# Designing an antibody Fv against a GYD domain protein

The target is a GYD domain-containing protein from a Patescibacteria bacterium, possibly just one domain of it. The site lies mainly on two helical stretches, where small nonpolar residues sit among charged ones.

Target: MKGIKDAPAHVEESKKAFAAVGCKMVAHYFVMGEYDAVAIVEAPSDEVLMTHMAGVGARGEIRTTTLRAFPTEEFAEMVKKLP

Starting Fv: VH: QVQLVQSGAEVKKPGSSVKVSCKASGGSISKDNISWVRQAPGQGLEWMGWIVPIYGTINYAQKFQGRVIITADESSNTAYMELNSLKSEDTAVYYCAKIDDDDDDDDDYDRYYAFDIWGQGTMVTVSS VL: DIVLTQTPLSLPVSLGDQASISCRSSQSLLDSDGNTYLHWYLQKPGQSPKLLIYKVSNRHSGVPDRFSGSGSGTDFTLKISRVEAEDLGVYFCSQVTKALIYTFGAGTKLELK

Structure prediction before any mutation:
Amino acid sequence: MKGIKDAPAHVEESKKAFAAVGCKMVAHYFVMGEYDAVAIVEAPSDEVLMTHMAGVGARGEIRTTTLRAFPTEEFAEMVKKLP
Amino acid sequence: QVQLVQSGAEVKKPGSSVKVSCKASGGSISKDNISWVRQAPGQGLEWMGWIVPIYGTINYAQKFQGRVIITADESSNTAYMELNSLKSEDTAVYYCAKIDDDDDDDDDYDRYYAFDIWGQGTMVTVSS
Amino acid sequence: DIVLTQTPLSLPVSLGDQASISCRSSQSLLDSDGNTYLHWYLQKPGQSPKLLIYKVSNRHSGVPDRFSGSGSGTDFTLKISRVEAEDLGVYFCSQVTKALIYTFGAGTKLELK
């Protein structure tokens, strides 16, 4: 990770940028392994989030992989609808 | 505190384009949401769209889709609004405005998404 | 689109009067987070708008306590307990959606009789 001493400040800057488009970074962890960090973000729509993430990628500083996530309680409700 | 200073008044012919600048001082607008709002003479306020400069994230009001282009230049700390295919009804004062700042003491980033800082306005007159 | 309807459009007053301005929304502004993102702005003659009240009832920094906001759901009110000369101008209500899409009321002009 380049600039590891600056990494916590970059997280705060990222939180501000998400908030500026109506998103909220609920959690962030620096991780060990194939990825350097993982974040959980709430967004008003998939479209808003994807537009923001396209901008992040276009700067060429961070590579991201985005997963749609469902809290356990939401998933439980979805499962109740299965036949 | 951030201050927003806009470019000067313009007189344009129908069918042409205008590009209004909004330069910030007293702080970076890179991570801010900068909106454009216009006001025709004697009329109310009309939101046109916004940009968050750091990633170029944009949202346009449906009315202006296809005619408005909002951009930013982080190096000059300046946002721009370009309106194309001008008509006489586009005669208005055009404002840039910034939403409320993030509160560093608040982990929830409780913003109220109101325009707390406004530029001085730019009069654009469209006439033959 | 969420439509905000302000009444009255013109409000003639004498200095020292109490003034009341209504803003009605075409649909409830209560957000799923429990907040209501309804704001009030004042535009004095020849000036840019200024934020006055945010989230229904919160006065922005430097706003005198003679200004108060109230309401919920679809009906909102701005009150001025004792109008002063510097209060004259046009008052706008505004709302913002989850996707940060803004609309404004048509405005209420507070003017001397």

HC and LC mark the binder's heavy and light chains, numbered sequentially along each; residues without a chain label are the target's. Structures and binding effects alike are a model's plausible guesses, not measurements. Each variant is built on, and compared with, the best design so far, called the reference.

## The CDR3 loops and their neighbors

Variant 1, with HC aspartates 104 and 108 to tryptophan and LC leucine 100 to serine, is a predicted loss for binding. In the reference, HC Asp104 grazes Lys16, HC Asp108 pairs with Lys24, and LC Leu100 rests on Val21 and Gly22. The variant cannot be placed reliably, so lost nonpolar cover is only one possible cause.

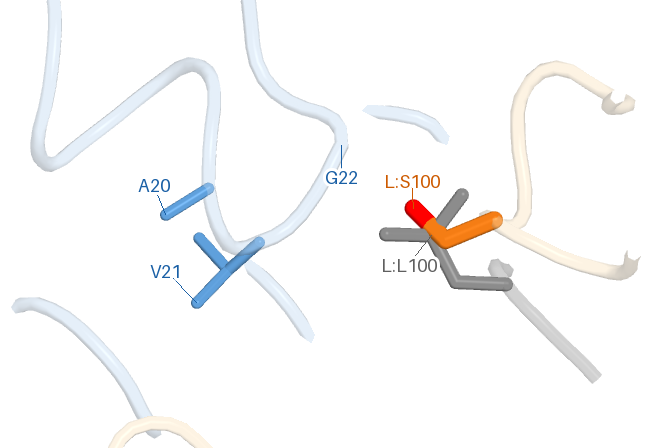
LC leucine 100 to serine, with the old side chain gray, the new one orange, and target Ala20, Val21 and Gly22 blue. Only one of the repeated predictions is pictured each time, with dashes for its possible hydrogen bonds; the text follows the consensus of the predictions, so the two can differ.

With HC asparagine 33 to leucine and HC arginine 111 to aspartate, variant 2 is expected to form a far less stable complex. The original residues hydrogen-bond to the backbone of Ala20 and Lys16, respectively. No dependable pose emerges, but neither new side chain can donate such a bond.

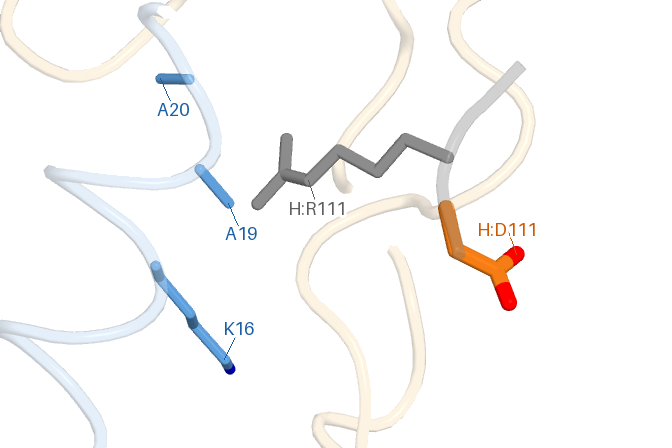
HC arginine 111 to aspartate, near Lys16, Ala19 and Ala20.

Variant 3, HC isoleucine 58 to threonine plus HC alanine 114 to leucine, has essentially no computed effect. Neither position holds a steady target contact before or after. HC Thr57 loses its hydrogen bond to His52, suggesting that this bond is dispensable. Neither mutation is kept.

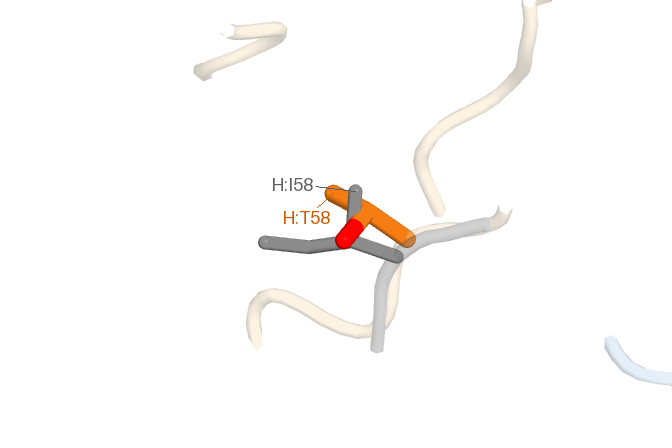
HC isoleucine 58 to threonine, with no target residue close enough to show.

With HC aspartate 108 to tyrosine, HC tyrosine 113 to lysine and LC leucine 100 to asparagine, variant 4 is predicted to engage the target worse than the reference. It replaces the partners of Lys24, the Ala19 backbone and Val21, and its placement is uncertain. As in variant 1, a polar residue may suit Val21 poorly, though both variants also remove HC Asp108.

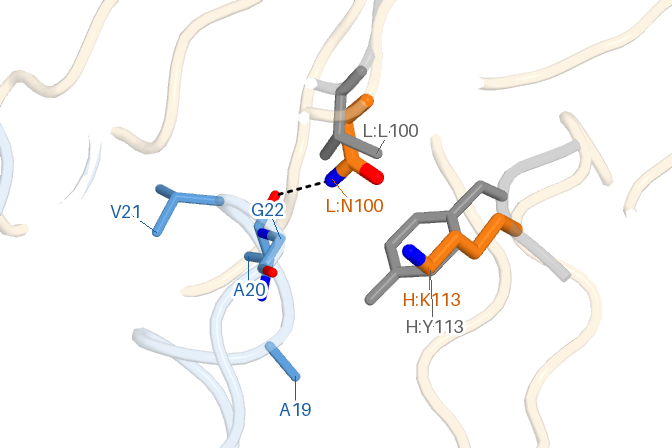
LC leucine 100 to asparagine and HC tyrosine 113 to lysine, beside Ala19 through Gly22.

## CDR-H2 and its surroundings

Variant 5, with HC aspartate 32 to leucine, HC valine 52 to isoleucine and HC aspartate 104 to serine, is a large predicted loss. Both aspartates only skim the target, whereas HC Val52 sits against Ala20 and Val21. Isoleucine may crowd that spot, but there is no trustworthy structure to check.

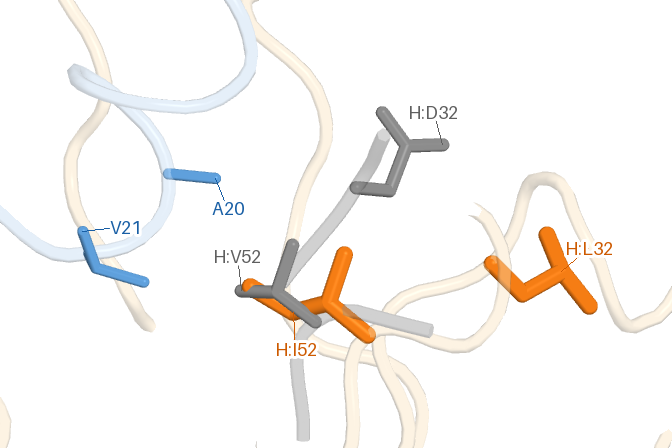
HC valine 52 to isoleucine and HC aspartate 32 to leucine, near Ala20 and Val21.

When variant 6 acquires HC threonine 57 to leucine, the modelled complex is less stable. Threonine touches Val21 and hydrogen-bonds to His52; leucine's contacts are unresolved. Since variant 3 sheds that bond harmlessly, leucine's bulk or shape is the likelier problem.

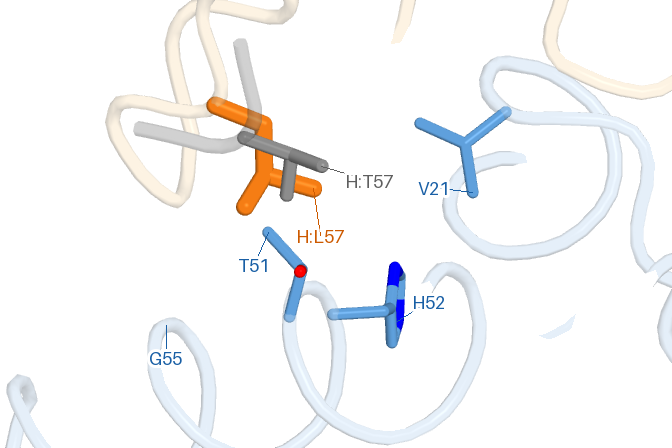
HC threonine 57 to leucine, among Val21, Thr51, His52 and Gly55.

In variant 7, HC tyrosine 55 to lysine, HC isoleucine 99 to histidine and HC tyrosine 109 to tryptophan are computed to be strongly unfavorable. HC Tyr55 spans Ala17, His52, Gly55, Val56 and Arg59, while HC Ile99 brushes Ala20. HC Tyr109 hydrogen-bonds to Glu12 and lies along Lys15 and Lys16. Without a reliable pose, disruption at either tyrosine remains a plausible cause.

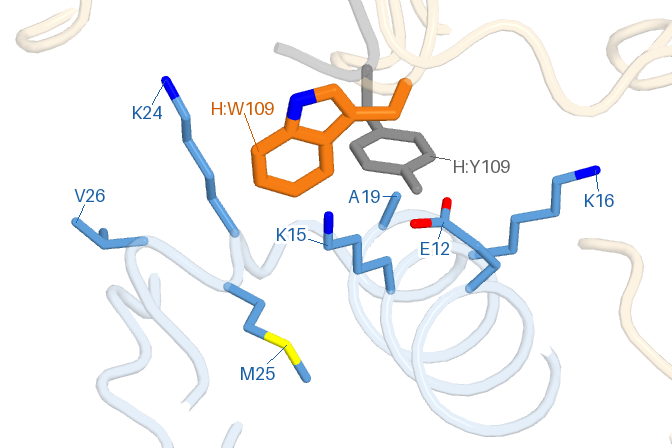
HC tyrosine 109 to tryptophan, with Glu12, Lys15, Lys16 and nearby target residues.

## CDR-L3 and CDR-H3

With LC lysine 98 to arginine, variant 8 is predicted to engage the target about as well as the reference. A glancing contact with Pro44 becomes closer packing, apparently too peripheral to matter, and lysine stays.

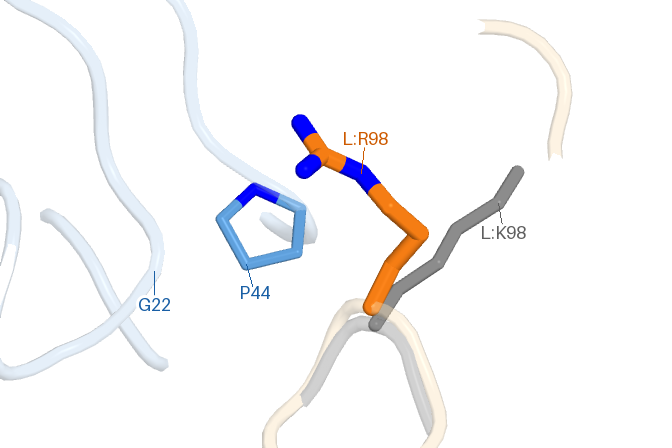
LC lysine 98 to arginine, near Gly22 and Pro44.

Variant 9, LC alanine 99 to valine, is modelled as binding-neutral and is not retained. Alanine hardly reaches Pro44; valine meets both Pro44 and Val48, and HC Tyr113 gains contact with Gly22. Losing the HC Thr57 bond to His52 and the HC Asp108 salt bridge to Lys24 may offset this packing.

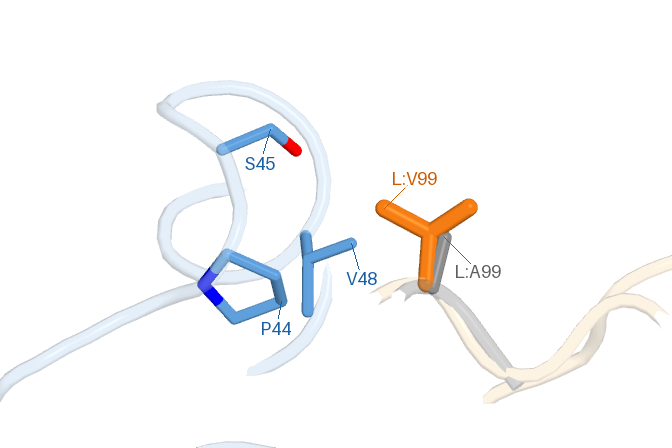
LC alanine 99 to valine, beside Pro44, Ser45 and Val48.

Given HC arginine 111 to glutamate and HC tyrosine 113 to glycine, variant 10 is expected to form a less stable complex. The side chains bonding to the Lys16 and Ala19 backbone are gone, and no clear binding mode results. As in variant 2, an acid at HC 111 may sit badly near backbone carbonyls.

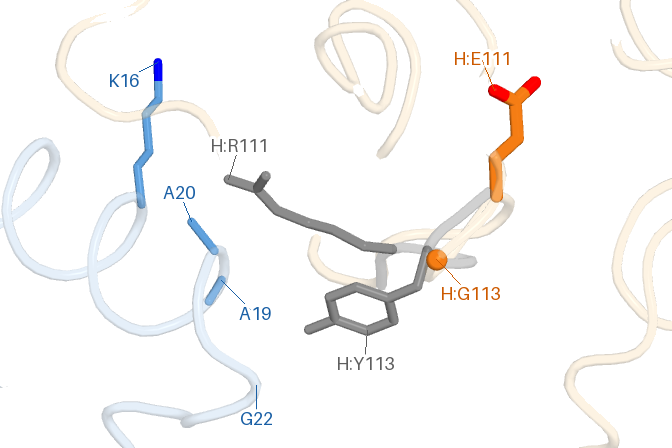
HC arginine 111 to glutamate and HC tyrosine 113 to glycine, overlaid on the earlier design's pose near Lys16, Ala19, Ala20 and Gly22.

## The heavy-chain loops across the helices

Variant 11, HC lysine 31 to asparagine with HC tyrosine 113 to phenylalanine, has no appreciable predicted effect and is set aside. HC 31 trades its Glu13 salt bridge for contact with Lys16, HC 113 loses its hydrogen bond to Ala19, and HC Asp108 stops pairing with Lys24. These polar links appear inessential.

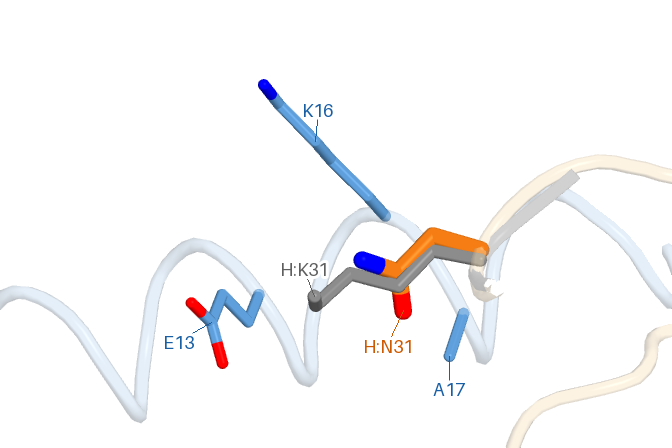
HC lysine 31 to asparagine, near Glu13, Lys16 and Ala17.

With HC valine 52 to isoleucine and HC tyrosine 55 to tryptophan, variant 12 is predicted to engage the target far worse than the reference. Both mutations enlarge residues already lying against the helices, around Val21 and Gly55 respectively. Overcrowding is plausible, though the new geometry is undetermined.

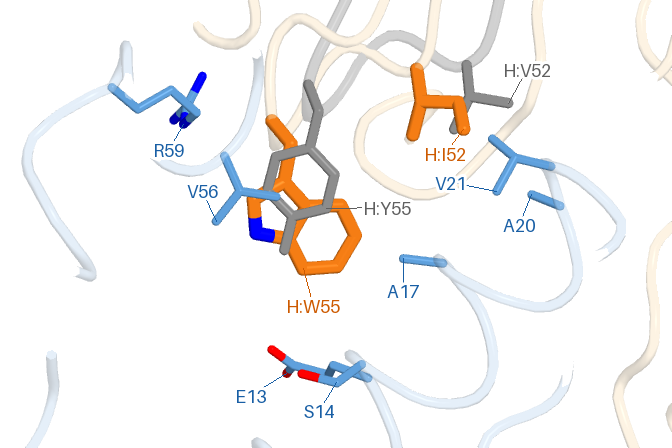
HC tyrosine 55 to tryptophan and HC valine 52 to isoleucine, with target residues including Ala17, Val21, Val56 and Arg59.

Variant 13, with HC tryptophan 50 to phenylalanine, HC threonine 57 to leucine and HC isoleucine 99 to tyrosine, is a large computed loss. In the reference, the first two positions contact Val21 and the third grazes Ala20. No convincing pose is found; HC Leu57, unfavorable alone, probably contributes.

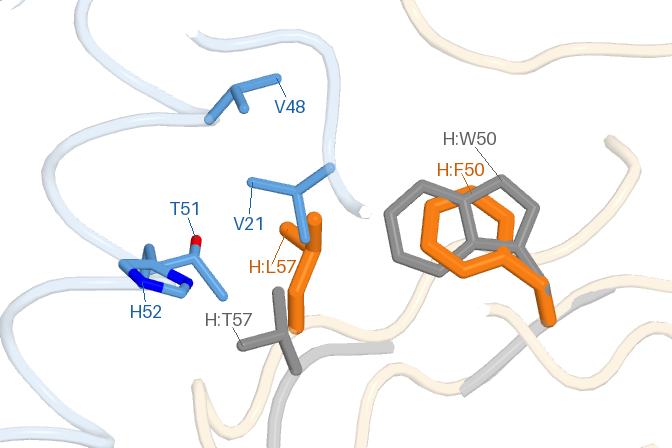
HC threonine 57 to leucine and HC tryptophan 50 to phenylalanine, overlaid on the earlier design's pose near Val21, Val48, Thr51 and His52.

When variant 14 acquires HC lysine 31 to phenylalanine, the modelled complex is more stable. The Glu13 salt bridge gives way to a ring lying against Glu13 and Lys16, probably exploiting the nonpolar stems of these charged residues. HC Thr57 again loses its bond to His52. This variant becomes the reference.

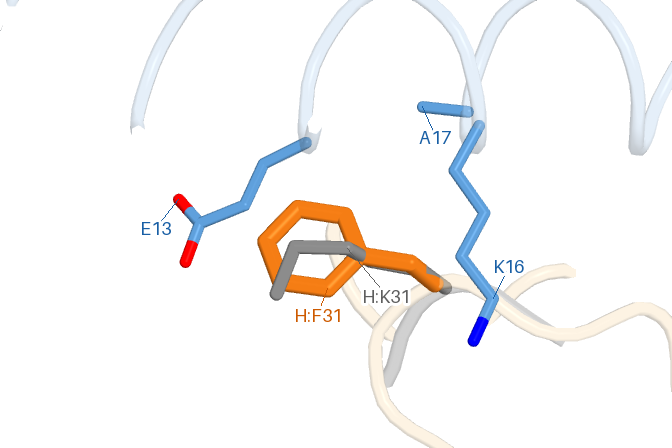
HC lysine 31 to phenylalanine, near Glu13, Lys16 and Ala17.

In variant 15, HC isoleucine 54 to phenylalanine, HC tyrosine 55 to serine and LC leucine 100 to phenylalanine are together predicted to be favorable. HC Phe54 keeps the packing and backbone hydrogen bond with Arg59 and adds Val56. HC Ser55 covers less than tyrosine but hydrogen-bonds to His52, while LC Phe100 extends its contacts to Ala20.

Elsewhere, HC Phe31 reaches Ala17, HC Asp101 pairs with Lys16, and HC Tyr113 loses its Ala19 bond. The small serine may make room for the neighboring ring, though no mutation is tested alone. All three carry forward.

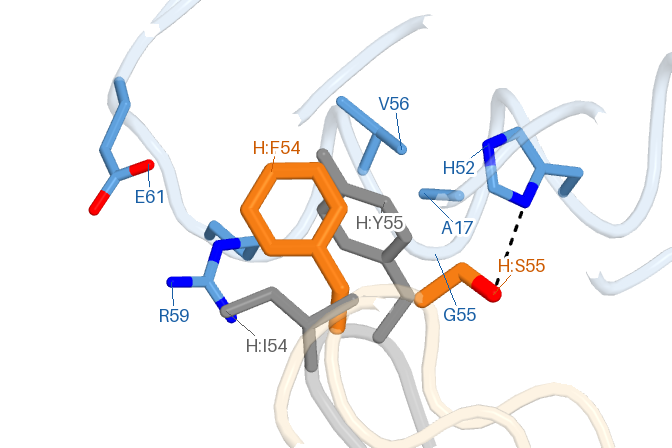
HC tyrosine 55 to serine and HC isoleucine 54 to phenylalanine, with target residues including His52, Gly55, Val56 and Arg59.

With HC phenylalanine 54 to aspartate and HC tyrosine 113 to asparagine, variant 16 is expected to engage the target far worse than the reference. HC Asp54 keeps the backbone bond and gains a salt bridge to Arg59, but no longer packs against Val56 or Arg59. HC 113 loses only a faint Ala19 contact, and HC Asp107 pairs with Lys15. The added charge pairs apparently cannot replace nonpolar packing.

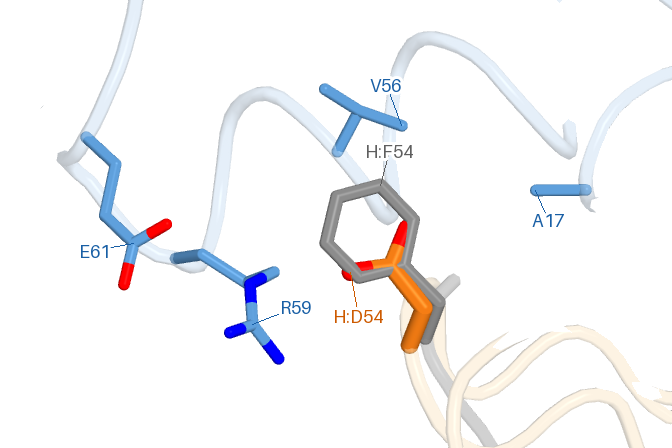
HC phenylalanine 54 to aspartate, among Ala17, Val56, Arg59 and Glu61.

Variant 17, HC asparagine 33 to arginine with HC arginine 111 to tyrosine, is a predicted gain and becomes the reference. HC Arg33 retains the hydrogen bond to the Ala20 backbone without asparagine's packing, and HC Tyr111 gives up arginine's contact with Ala19. HC Trp50 also leaves Val21, and LC Phe100 leaves Ala20. These contacts do not explain the improvement.

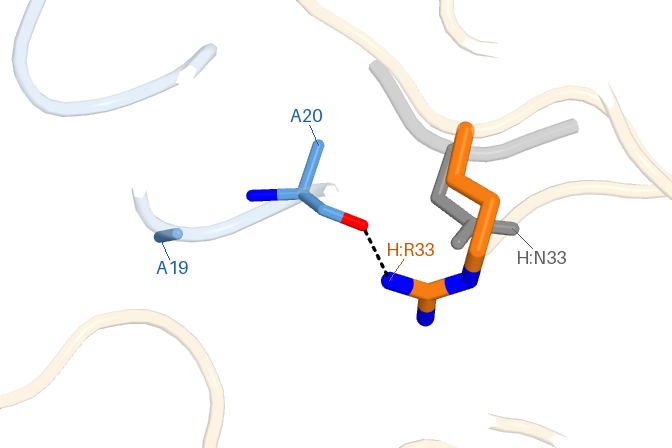
HC asparagine 33 to arginine, beside Ala19 and Ala20.

## The whole interface

Variant 17 is the best design overall, predicted to bind far better than the start, with moderate confidence in its interface. It carries HC Phe31, HC Arg33, HC Phe54, HC Ser55, HC Tyr111 and LC Phe100.

Final Fv: VH: QVQLVQSGAEVKKPGSSVKVSCKASGGSISFDRISWVRQAPGQGLEWMGWIVPFSGTINYAQKFQGRVIITADESSNTAYMELNSLKSEDTAVYYCAKIDDDDDDDDDYDYYYAFDIWGQGTMVTVSS VL: DIVLTQTPLSLPVSLGDQASISCRSSQSLLDSDGNTYLHWYLQKPGQSPKLLIYKVSNRHSGVPDRFSGSGSGTDFTLKISRVEAEDLGVYFCSQVTKAFIYTFGAGTKLELK

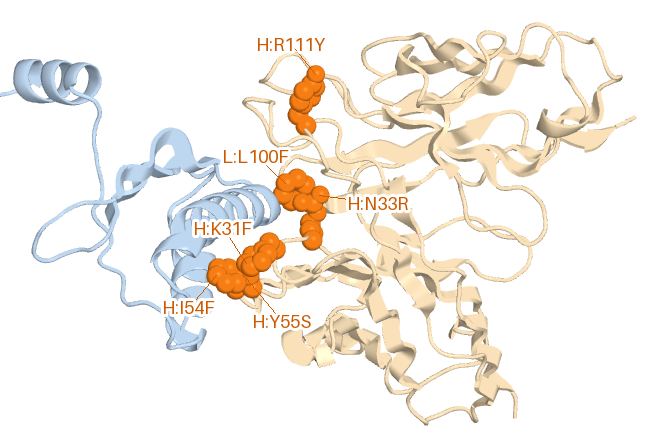
The final complex, with the target pale blue, the binder pale orange, and side chains that differ from the start as orange spheres.

The predictions favor nonpolar cover on the target's helices: aromatic rings at HC 31 over Glu13 and Ala17, at HC 54 against Ala17, Val56 and Arg59, and at LC 100 over Val21 and Gly22. Only the benefit at HC 31 is isolated. Compact residues suit the space between, with HC Val52 and HC Thr57 on Val21 and HC Ser55 bonding to His52.

Around this core, HC Arg33 hydrogen-bonds to the Ala20 backbone, HC Tyr109 lies on Lys16 and Ala19, and HC Glu74 and HC Asp101 pair with Arg59 and Lys16, respectively.

The predictions disfavor leucine at HC 57. Less certainly, because the mutations come in groups, they argue against extra bulk at HC 52, lysine or tryptophan at HC 55, acids at HC 111, small polar residues at LC 100, and trading the ring at HC 54 for a salt bridge.